Student: The target is the ATP synthase epsilon chain from Mycobacteriales: MSEFTVELISVEEKFWNGPAVEVLARTTVGEIGVLPGHIPVFGQLAEGFTVTIVDPEGERHVAAVDGGFISVTPTLVTILAEGAQWANDVDIAAQESVLAAEPEGTPAYLRAQARLSAKELAV

The starting minibinder is: MDPAADILVELMRDGDLRFLARGFRLIARVKGFTDEEAFRWLRREVADPEVYRRLYRSSREALRRFP

The predicted pose of the binder on its target:
């Protein structure tokens, strides 16, 4: 059992459906690293953070996520996000402007923080 | 069962109505459902009638308490 299926779905679109060997995410109670055969887990995604999906070829797919839920079973990880954006699609200058303009901890600040973090991790 | 329906069953079992309301609304938005369409969809997805009835009651209460 060297891989499992991941579904990442946001309000705007179905973001990912495919095999993975690892998923990294942050829940409200801490970071979780999912490998094949992980025990069942259900949690709420923390705002301001990212999800990383590592596919069987070893490619890392990094997305900012704007809250939601993660459900882990032995063969399937489902991530339902209120919003998501792939790191490659992030406009760094735009997100930096949001951080400068918004009070820390607000939803807008956290969304921008997540996007800048995704860009940094994808390098 | 659709993983989204399974998430709602898990939220019901967890017992936190605030999270259940959030999850219900998120899933309804993702699928493009009104609340009533979501409940009809859940009736089809949740095979055990007793589980569906509990999910229905808990979700209606959650949506009422956390608008």
């Amino acid at each position: 059992m060297s891989e499992f299926t991941v579904e990442l779905i946001s309000v705007e679109e179905k973001f990912w459906n495919g095999p993975a060997v690892e998923v990294l995410a942050r829940t409200t109670v801490g970071e979780i690293g999912v490998l094949p055969g992980h025990i069942p887990v259900f949690g709420q995604l923390a705002e301001g953070f990212t999800v990383t999906i590592v596919d069987p070829e070893g490619e890392r797919h990094v997305a900012a996520v704007d809250g939601g839920f993660i459900s882990v079973t032995p063969t399937l990880v489902t991530i339902l996000a209120e919003g998501a954006q792939w790191a490659n699609d992030v406009d760094i200058a735009a997100q930096e402007s949001v951080l400068a303009a918004e009070p820390e901890g607000t939803p807008a600040y956290l969304r921008a923080q997540a996007r800048l973090s995704a860009k940094e991790l994808a390098v | 069962m659709d993983p989204a329906a399974d998430i709602l069953v898990e939220l019901m079992r967890d017992g936190d109505l605030r999270f259940l309301a959030r999850g219900f609304r998120l899933i309804a938005r993702v699928k493009g459902f009104t609340d009533e369409e979501a409940f009809r969809w859940l009736r089809r997805e949740v095979a055990d009638p007793e589980v569906y009835r509990r999910l229905y009651r808990s979700s209606r209460e959650a949506l009422r308490r956390f608008p």

Tutor: The structures and binding outcomes are all predictions, with no experimental measurements behind them.

Student: Does changing binder Phe19 to Asp and Leu26 to Lys give a gain in binding?

Tutor: No, it loses predicted binding, so the start remains our reference. On the binder's second helix, Phe19 rests against target Gln44, and Leu26 against target Phe69, Leu80, Ala81 and Glu82. The variant cannot be placed reliably. Burying charges is probably costly, but neither change can be blamed alone.

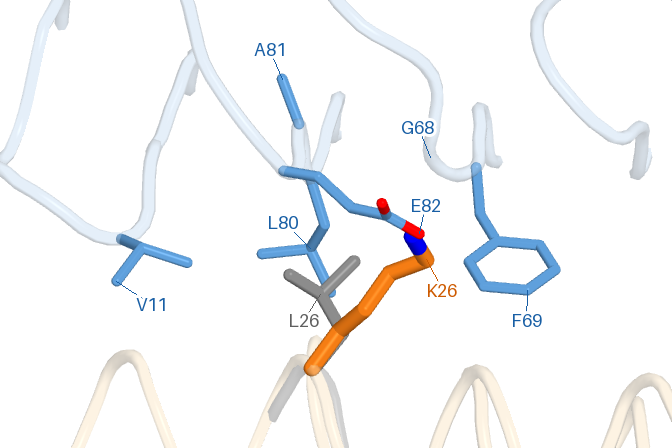
Leu26 to Lys is overlaid on the reference pose, old side chain gray and new orange, with target residues including Phe69 and Leu80 in blue. The close-ups each come from a single predicted structure, whose polar contacts are dashed; some don't hold up in repeat predictions, and the text doesn't count them.

Student: Is the Ile7 to Ala variant stronger or weaker than the reference?

Tutor: Weaker, by prediction. Ile7, on the binder's first helix, meets target Phe42, Ser71 and Leu80. No dependable arrangement emerges with alanine, which is probably too short to cover this largely hydrophobic patch.

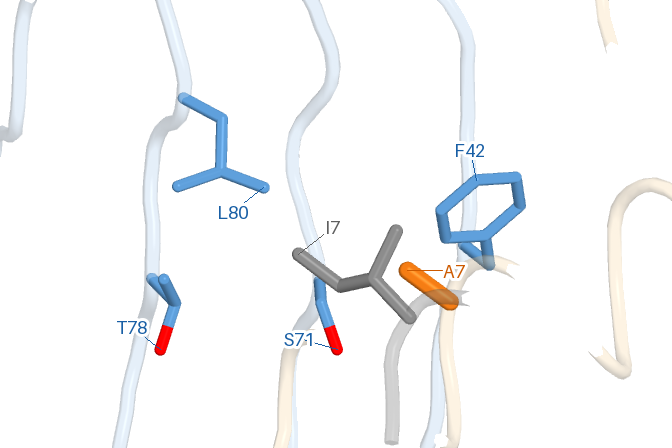
Ile7 to Ala is shown beside target Phe42, Ser71, Thr78 and Leu80.

Student: Does Asp14 to Met weaken the interaction?

Tutor: No, the modelled interaction is essentially unaffected, and the reference stands. Asp14 has no consistent target contact, while methionine reaches target Phe42. However, binder Leu11 loses target Phe69 and binder Leu26 loses target Ala81, which may cancel the benefit.

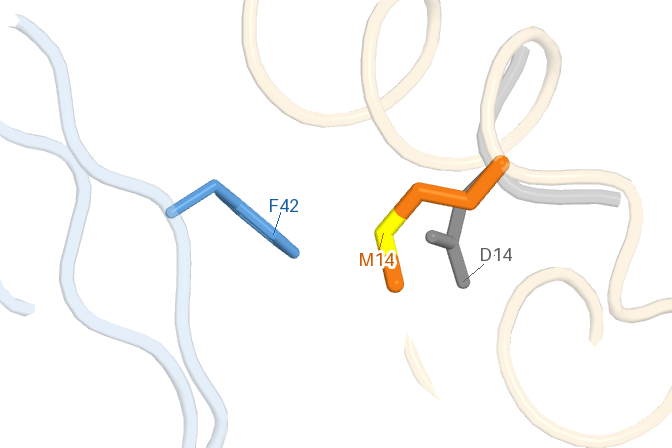
Asp14 to Met appears with target Phe42.

Student: Do Leu11 to Phe and Arg29 to Ala make the binder stick better?

Tutor: No, they make predicted binding worse. Binder Leu11 lies against target Phe42 and Phe69, and binder Arg29 against target Val11. The variant's placement is uncertain. The ring may crowd its aromatic neighbours, alanine may give up useful packing, or both.

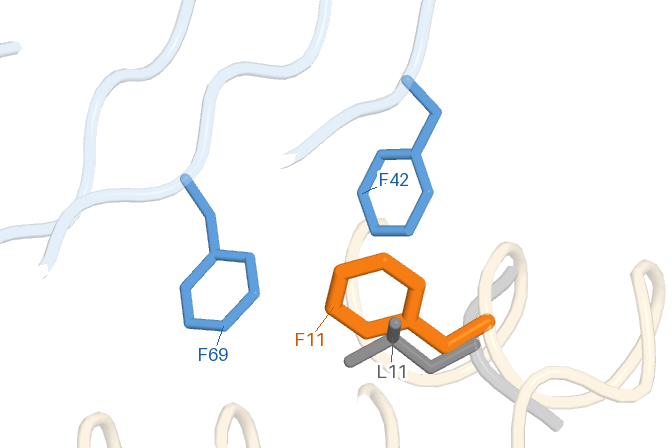
Leu11 to Phe is drawn with target Phe42 and Phe69.

Student: Should Glu10 to Thr with Phe19 to Leu be considered a gain-of-binding variant?

Tutor: Yes, the predicted gain is large, and this becomes the reference. Glu10 has no stable target contact, whereas threonine settles against target Phe42. Leu19 keeps the contact phenylalanine makes with target Gln44. Threonine's methyl group may suit the aromatic ring, or leucine may fit more easily; this round cannot separate them.

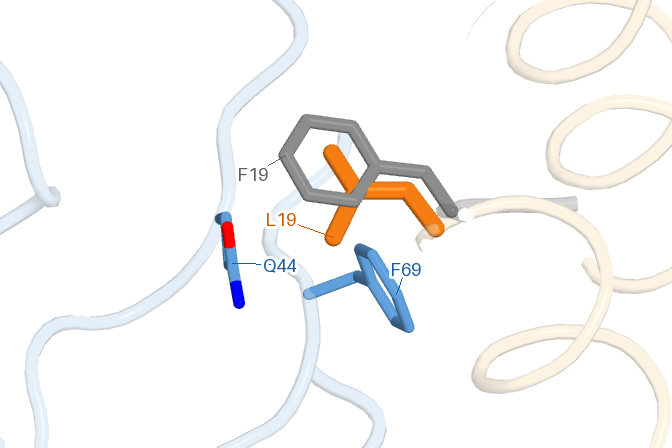
Phe19 to Leu is shown near target Gln44 and Phe69.

Student: Is Leu26 to Val stronger or weaker than that reference?

Tutor: Far weaker in the prediction. Valine keeps target Leu80 and Glu82 but loses Phe69 and Ala81, although binder Val30 picks up target Ser10. Being shorter and branched near the backbone, valine probably cannot fill the space leucine does.

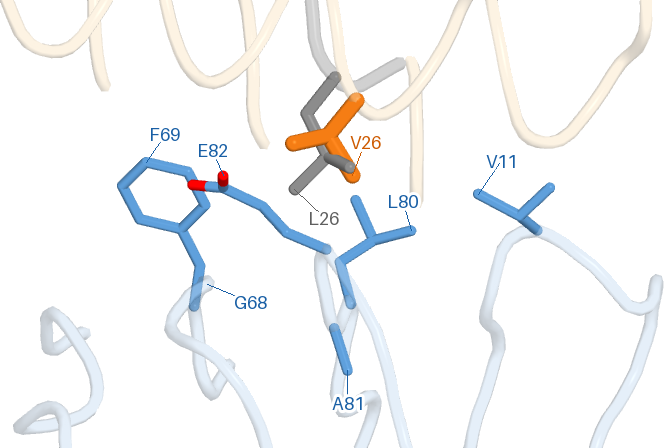
Leu26 to Val appears among target Phe69, Leu80, Ala81 and Glu82.

Student: Do Leu11 to Val and Gly23 to Phe weaken the interaction?

Tutor: Yes, they greatly weaken the computed interaction, leaving no trustworthy bound structure. In the reference, binder Leu11 touches target Phe42 and Phe69, and binder Gly23 just grazes that Phe69. Valine might fall short, while a ring replacing glycine might collide with the target.

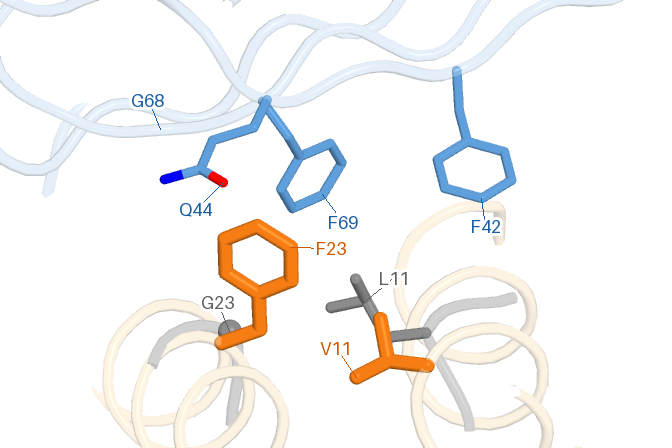
Gly23 to Phe and Leu11 to Val are shown with target Phe42, Gln44, Gly68 and Phe69.

Student: Does Leu26 to Pro help the binder stick?

Tutor: No, predicted binding is much worse. Leucine sits against target Phe69, Leu80, Ala81 and Glu82, but the proline variant has no reliable placement. Proline lacks the backbone hydrogen that helices use for hydrogen bonding, so it probably distorts the second helix besides removing leucine's packing.

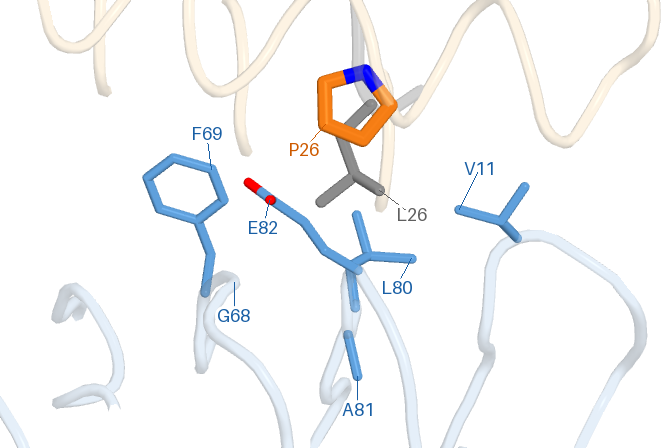
Leu26 to Pro is overlaid on the reference pose near target Phe69, Leu80, Ala81 and Glu82.

Student: With Thr10 and Leu19 now in the binder, does Asp14 to Met count as a gain?

Tutor: Yes, it gains predicted binding and joins the reference. Aspartate only brushes target Phe42, while methionine lays its flexible, nonpolar chain against the ring. This time no contacts disappear elsewhere, which may explain why the same change fares differently in this background.

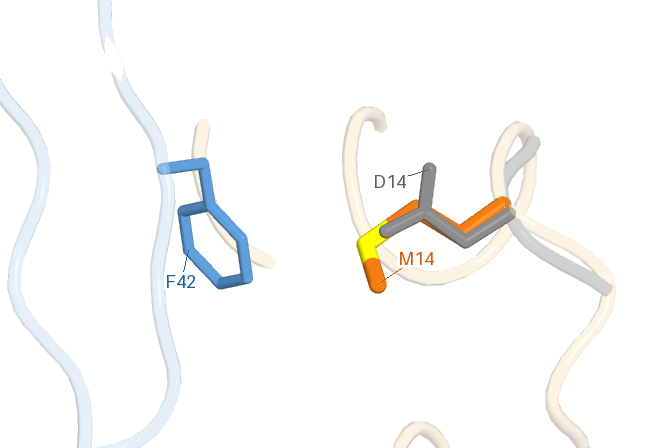
Asp14 to Met is drawn beside target Phe42.

Student: Is the binder stronger or weaker with Leu19 to Gly and Arg22 to Thr?

Tutor: Weaker, as modelled. Leu19's packing against target Gln44 goes, as do Arg22's salt bridges to target Glu47 and Glu82. Thr22 meets target Phe69, which Gly19 only skims. Binder Arg29 gains a salt bridge to target Glu82, but binder Ile7 and Leu26 lose target Ser71 and Phe69, respectively. Glycine may also loosen the helix, though either change could be responsible.

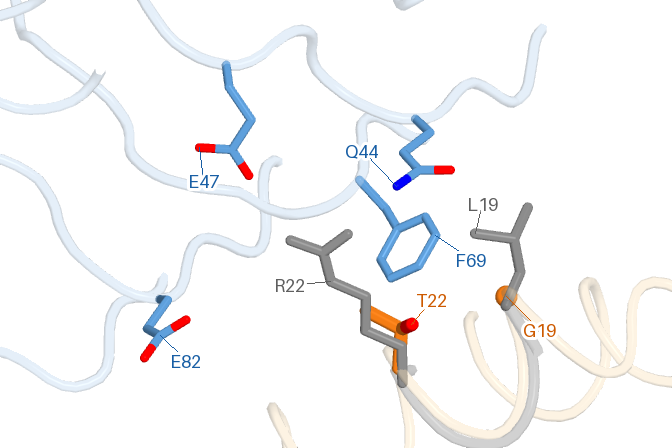
Arg22 to Thr and Leu19 to Gly appear with target Gln44, Glu47, Phe69 and Glu82.

Student: Does Leu26 to Val weaken the interaction now that the binder carries Met14?

Tutor: Yes, the predicted loss is again large. Valine gives up target Phe69 and Ala81, while binder Ile7 loses target Ser71 and binder Leu19 loses target Gln44. The same result in two backgrounds suggests that leucine's reach matters.

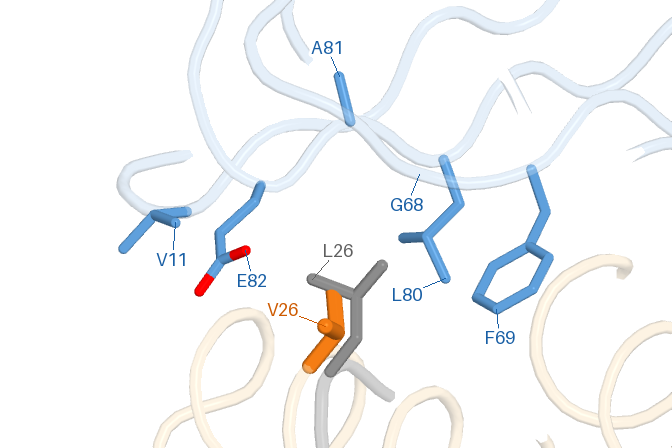
Leu26 to Val is shown against target Phe69, Leu80, Ala81 and Glu82.

Student: Do Met12 to Ala and Arg44 to Asp make the binder stick better?

Tutor: No, expected binding stays roughly where it is, and neither is kept. These positions, on the binder's first and third helices, make no lasting target contact before or after, which probably explains the indifference.

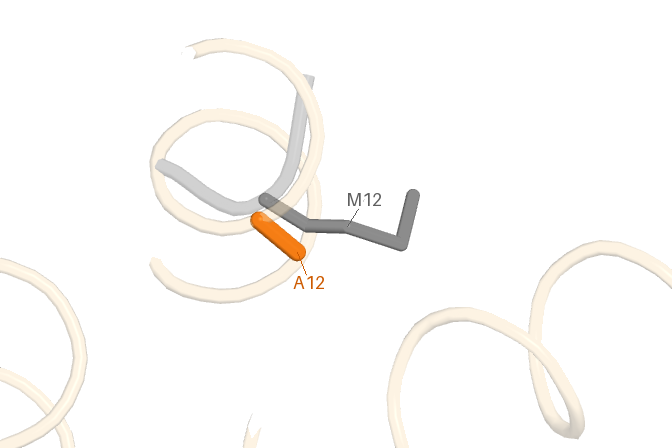
Met12 to Ala is shown with no target residue close enough to draw.

Student: Should Arg18 to Glu be considered a gain-of-binding variant?

Tutor: No, the predicted effect is neutral, so the reference keeps arginine. Neither side chain steadily engages the target from this spot on the second helix, so even reversing the charge seems to matter little.

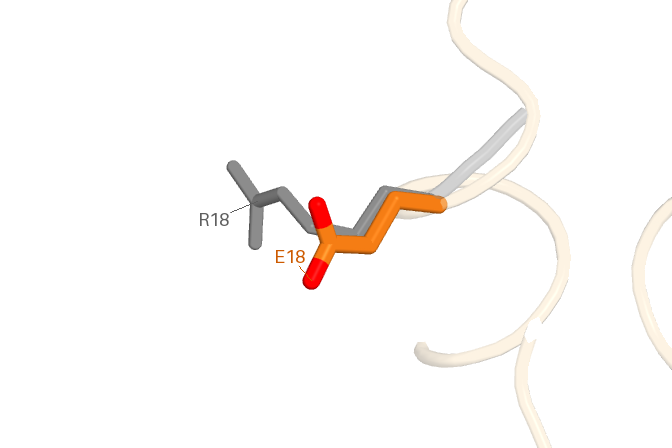
Arg18 to Glu appears with no target residue in drawing range.

Student: Is Arg18 to Glu together with Arg22 to Gln stronger or weaker than the reference?

Tutor: Weaker, by prediction. Position 18 still has no steady partner. Gln22 trades arginine's salt bridges to target Glu47 and Glu82 for a hydrogen bond to target Gln44, and binder Arg29 pairs with that Glu82. Since Arg18 to Glu alone is neutral, glutamine is the likely cause, with the new contacts apparently insufficient to compensate.

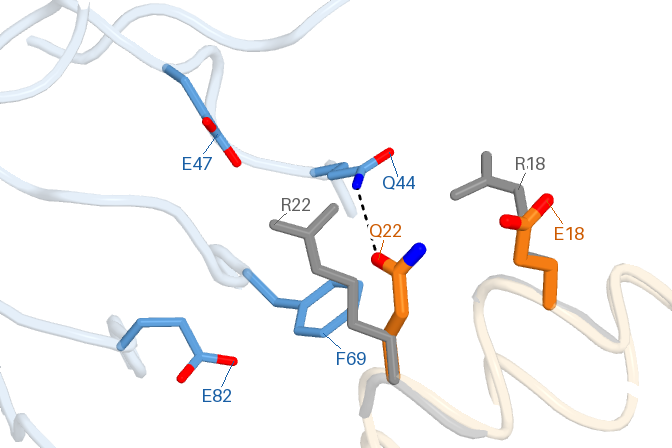
Arg22 to Gln and Arg18 to Glu are drawn with target Gln44, Glu47, Phe69 and Glu82.

Student: Does Ala4 to Leu weaken the interaction?

Tutor: No, the modelled interaction tightens greatly, making this the reference. Alanine, early in the first helix, has no regular contact with the target. Leucine reaches target Ile9 and Leu80, both on strands, and probably buries hydrophobic surface that alanine leaves uncovered.

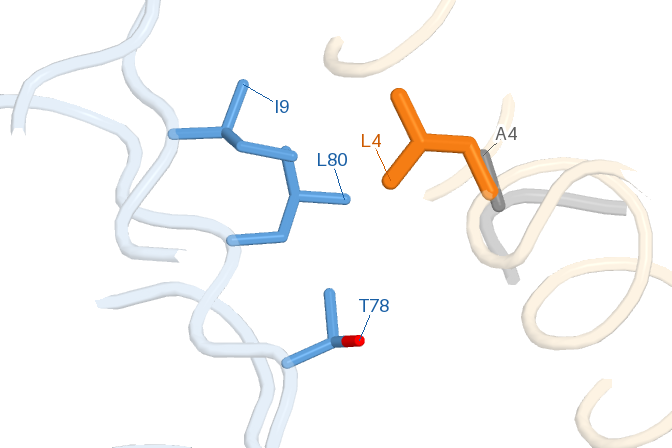
Ala4 to Leu is shown beside target Ile9, Thr78 and Leu80.

Student: Does Leu4 to Trp make the binder stick better?

Tutor: No, it makes predicted binding far worse. Tryptophan keeps target Ile9 but loses target Leu80, and binder Val30 also parts from target Ile9. Taken with alanine's result, this suggests a space that suits leucine but accommodates a broad, rigid ring poorly.

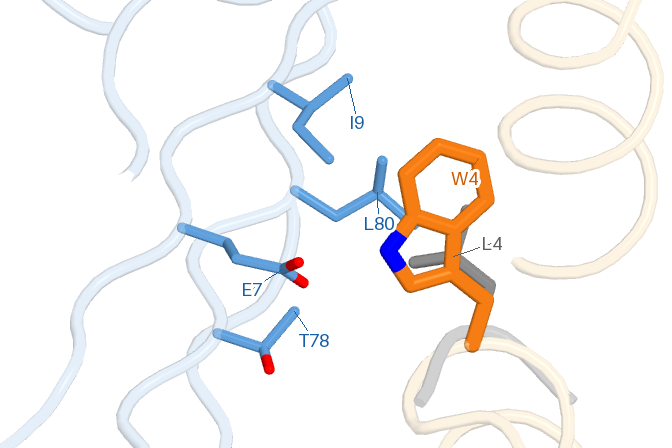
Leu4 to Trp appears with target Glu7, Ile9, Thr78 and Leu80.

Student: Is Arg22 to Leu a gain-of-binding change?

Tutor: No, computed binding is about level, and Arg22 stays. Leucine gives up the salt bridges to target Glu47 and Glu82 and leans on target Phe69, which binder Leu26 no longer contacts. Hydrophobic packing may make up for the charge pairs, so those bridges appear replaceable.

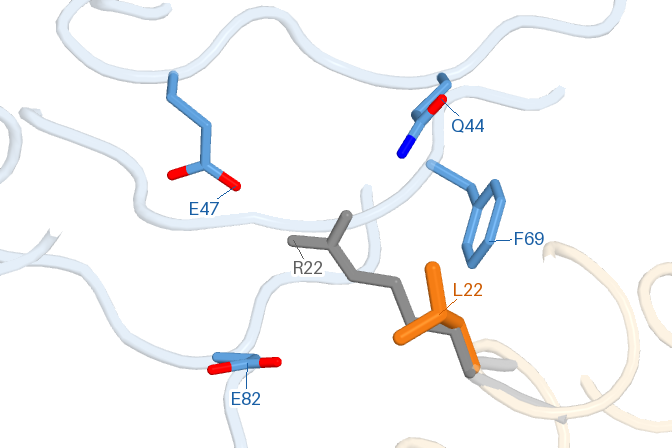
Arg22 to Leu is drawn near target Gln44, Glu47, Phe69 and Glu82.

Student: Which design comes out best overall?

Tutor: The one carrying Ala4 to Leu, Glu10 to Thr, Asp14 to Met and Phe19 to Leu. It is predicted to bind far better than the start, with a confidently modelled interface: MDPLADILVTLMRMGDLRLLARGFRLIARVKGFTDEEAFRWLRREVADPEVYRRLYRSSREALRRFP

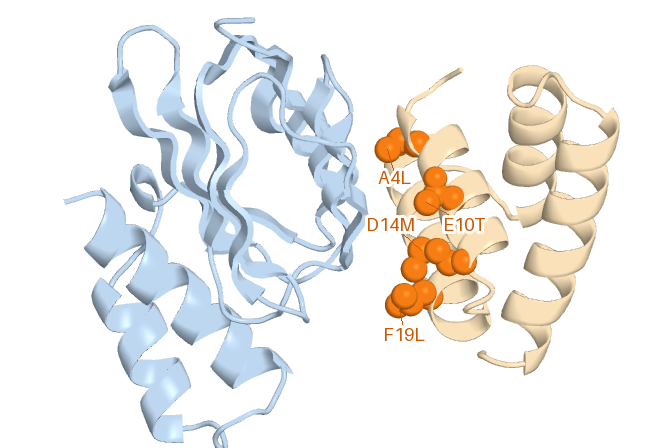
The whole complex shows the target in pale blue and the binder in pale orange, with side chains that differ from the start as orange spheres.

Student: What does this target want from a binder?

Tutor: The predictions favor well-fitted, mostly nonpolar side chains over its strands. On the binder's first helix, Leu4 covers target Ile9 and Leu80, while Ile7, Thr10, Leu11 and Met14 gather around target Phe42. On the second, Leu26 spans target Phe69, Leu80, Ala81 and Glu82, and Leu19 meets target Gln44. Thr10 and Leu19 are supported only as a pair.

Binder position 22 can use either arginine, pairing with target Glu47 and Glu82, or leucine against target Phe69. Binder Pro3, Ile27, Arg29 and Val30 add packing, though none is varied alone.

The predictions argue against shrinking binder Ile7 or Leu26, putting tryptophan at 4 or proline at 26, and probably glutamine at 22. The changes away from the interface, at 12, 18 and 44, offer little.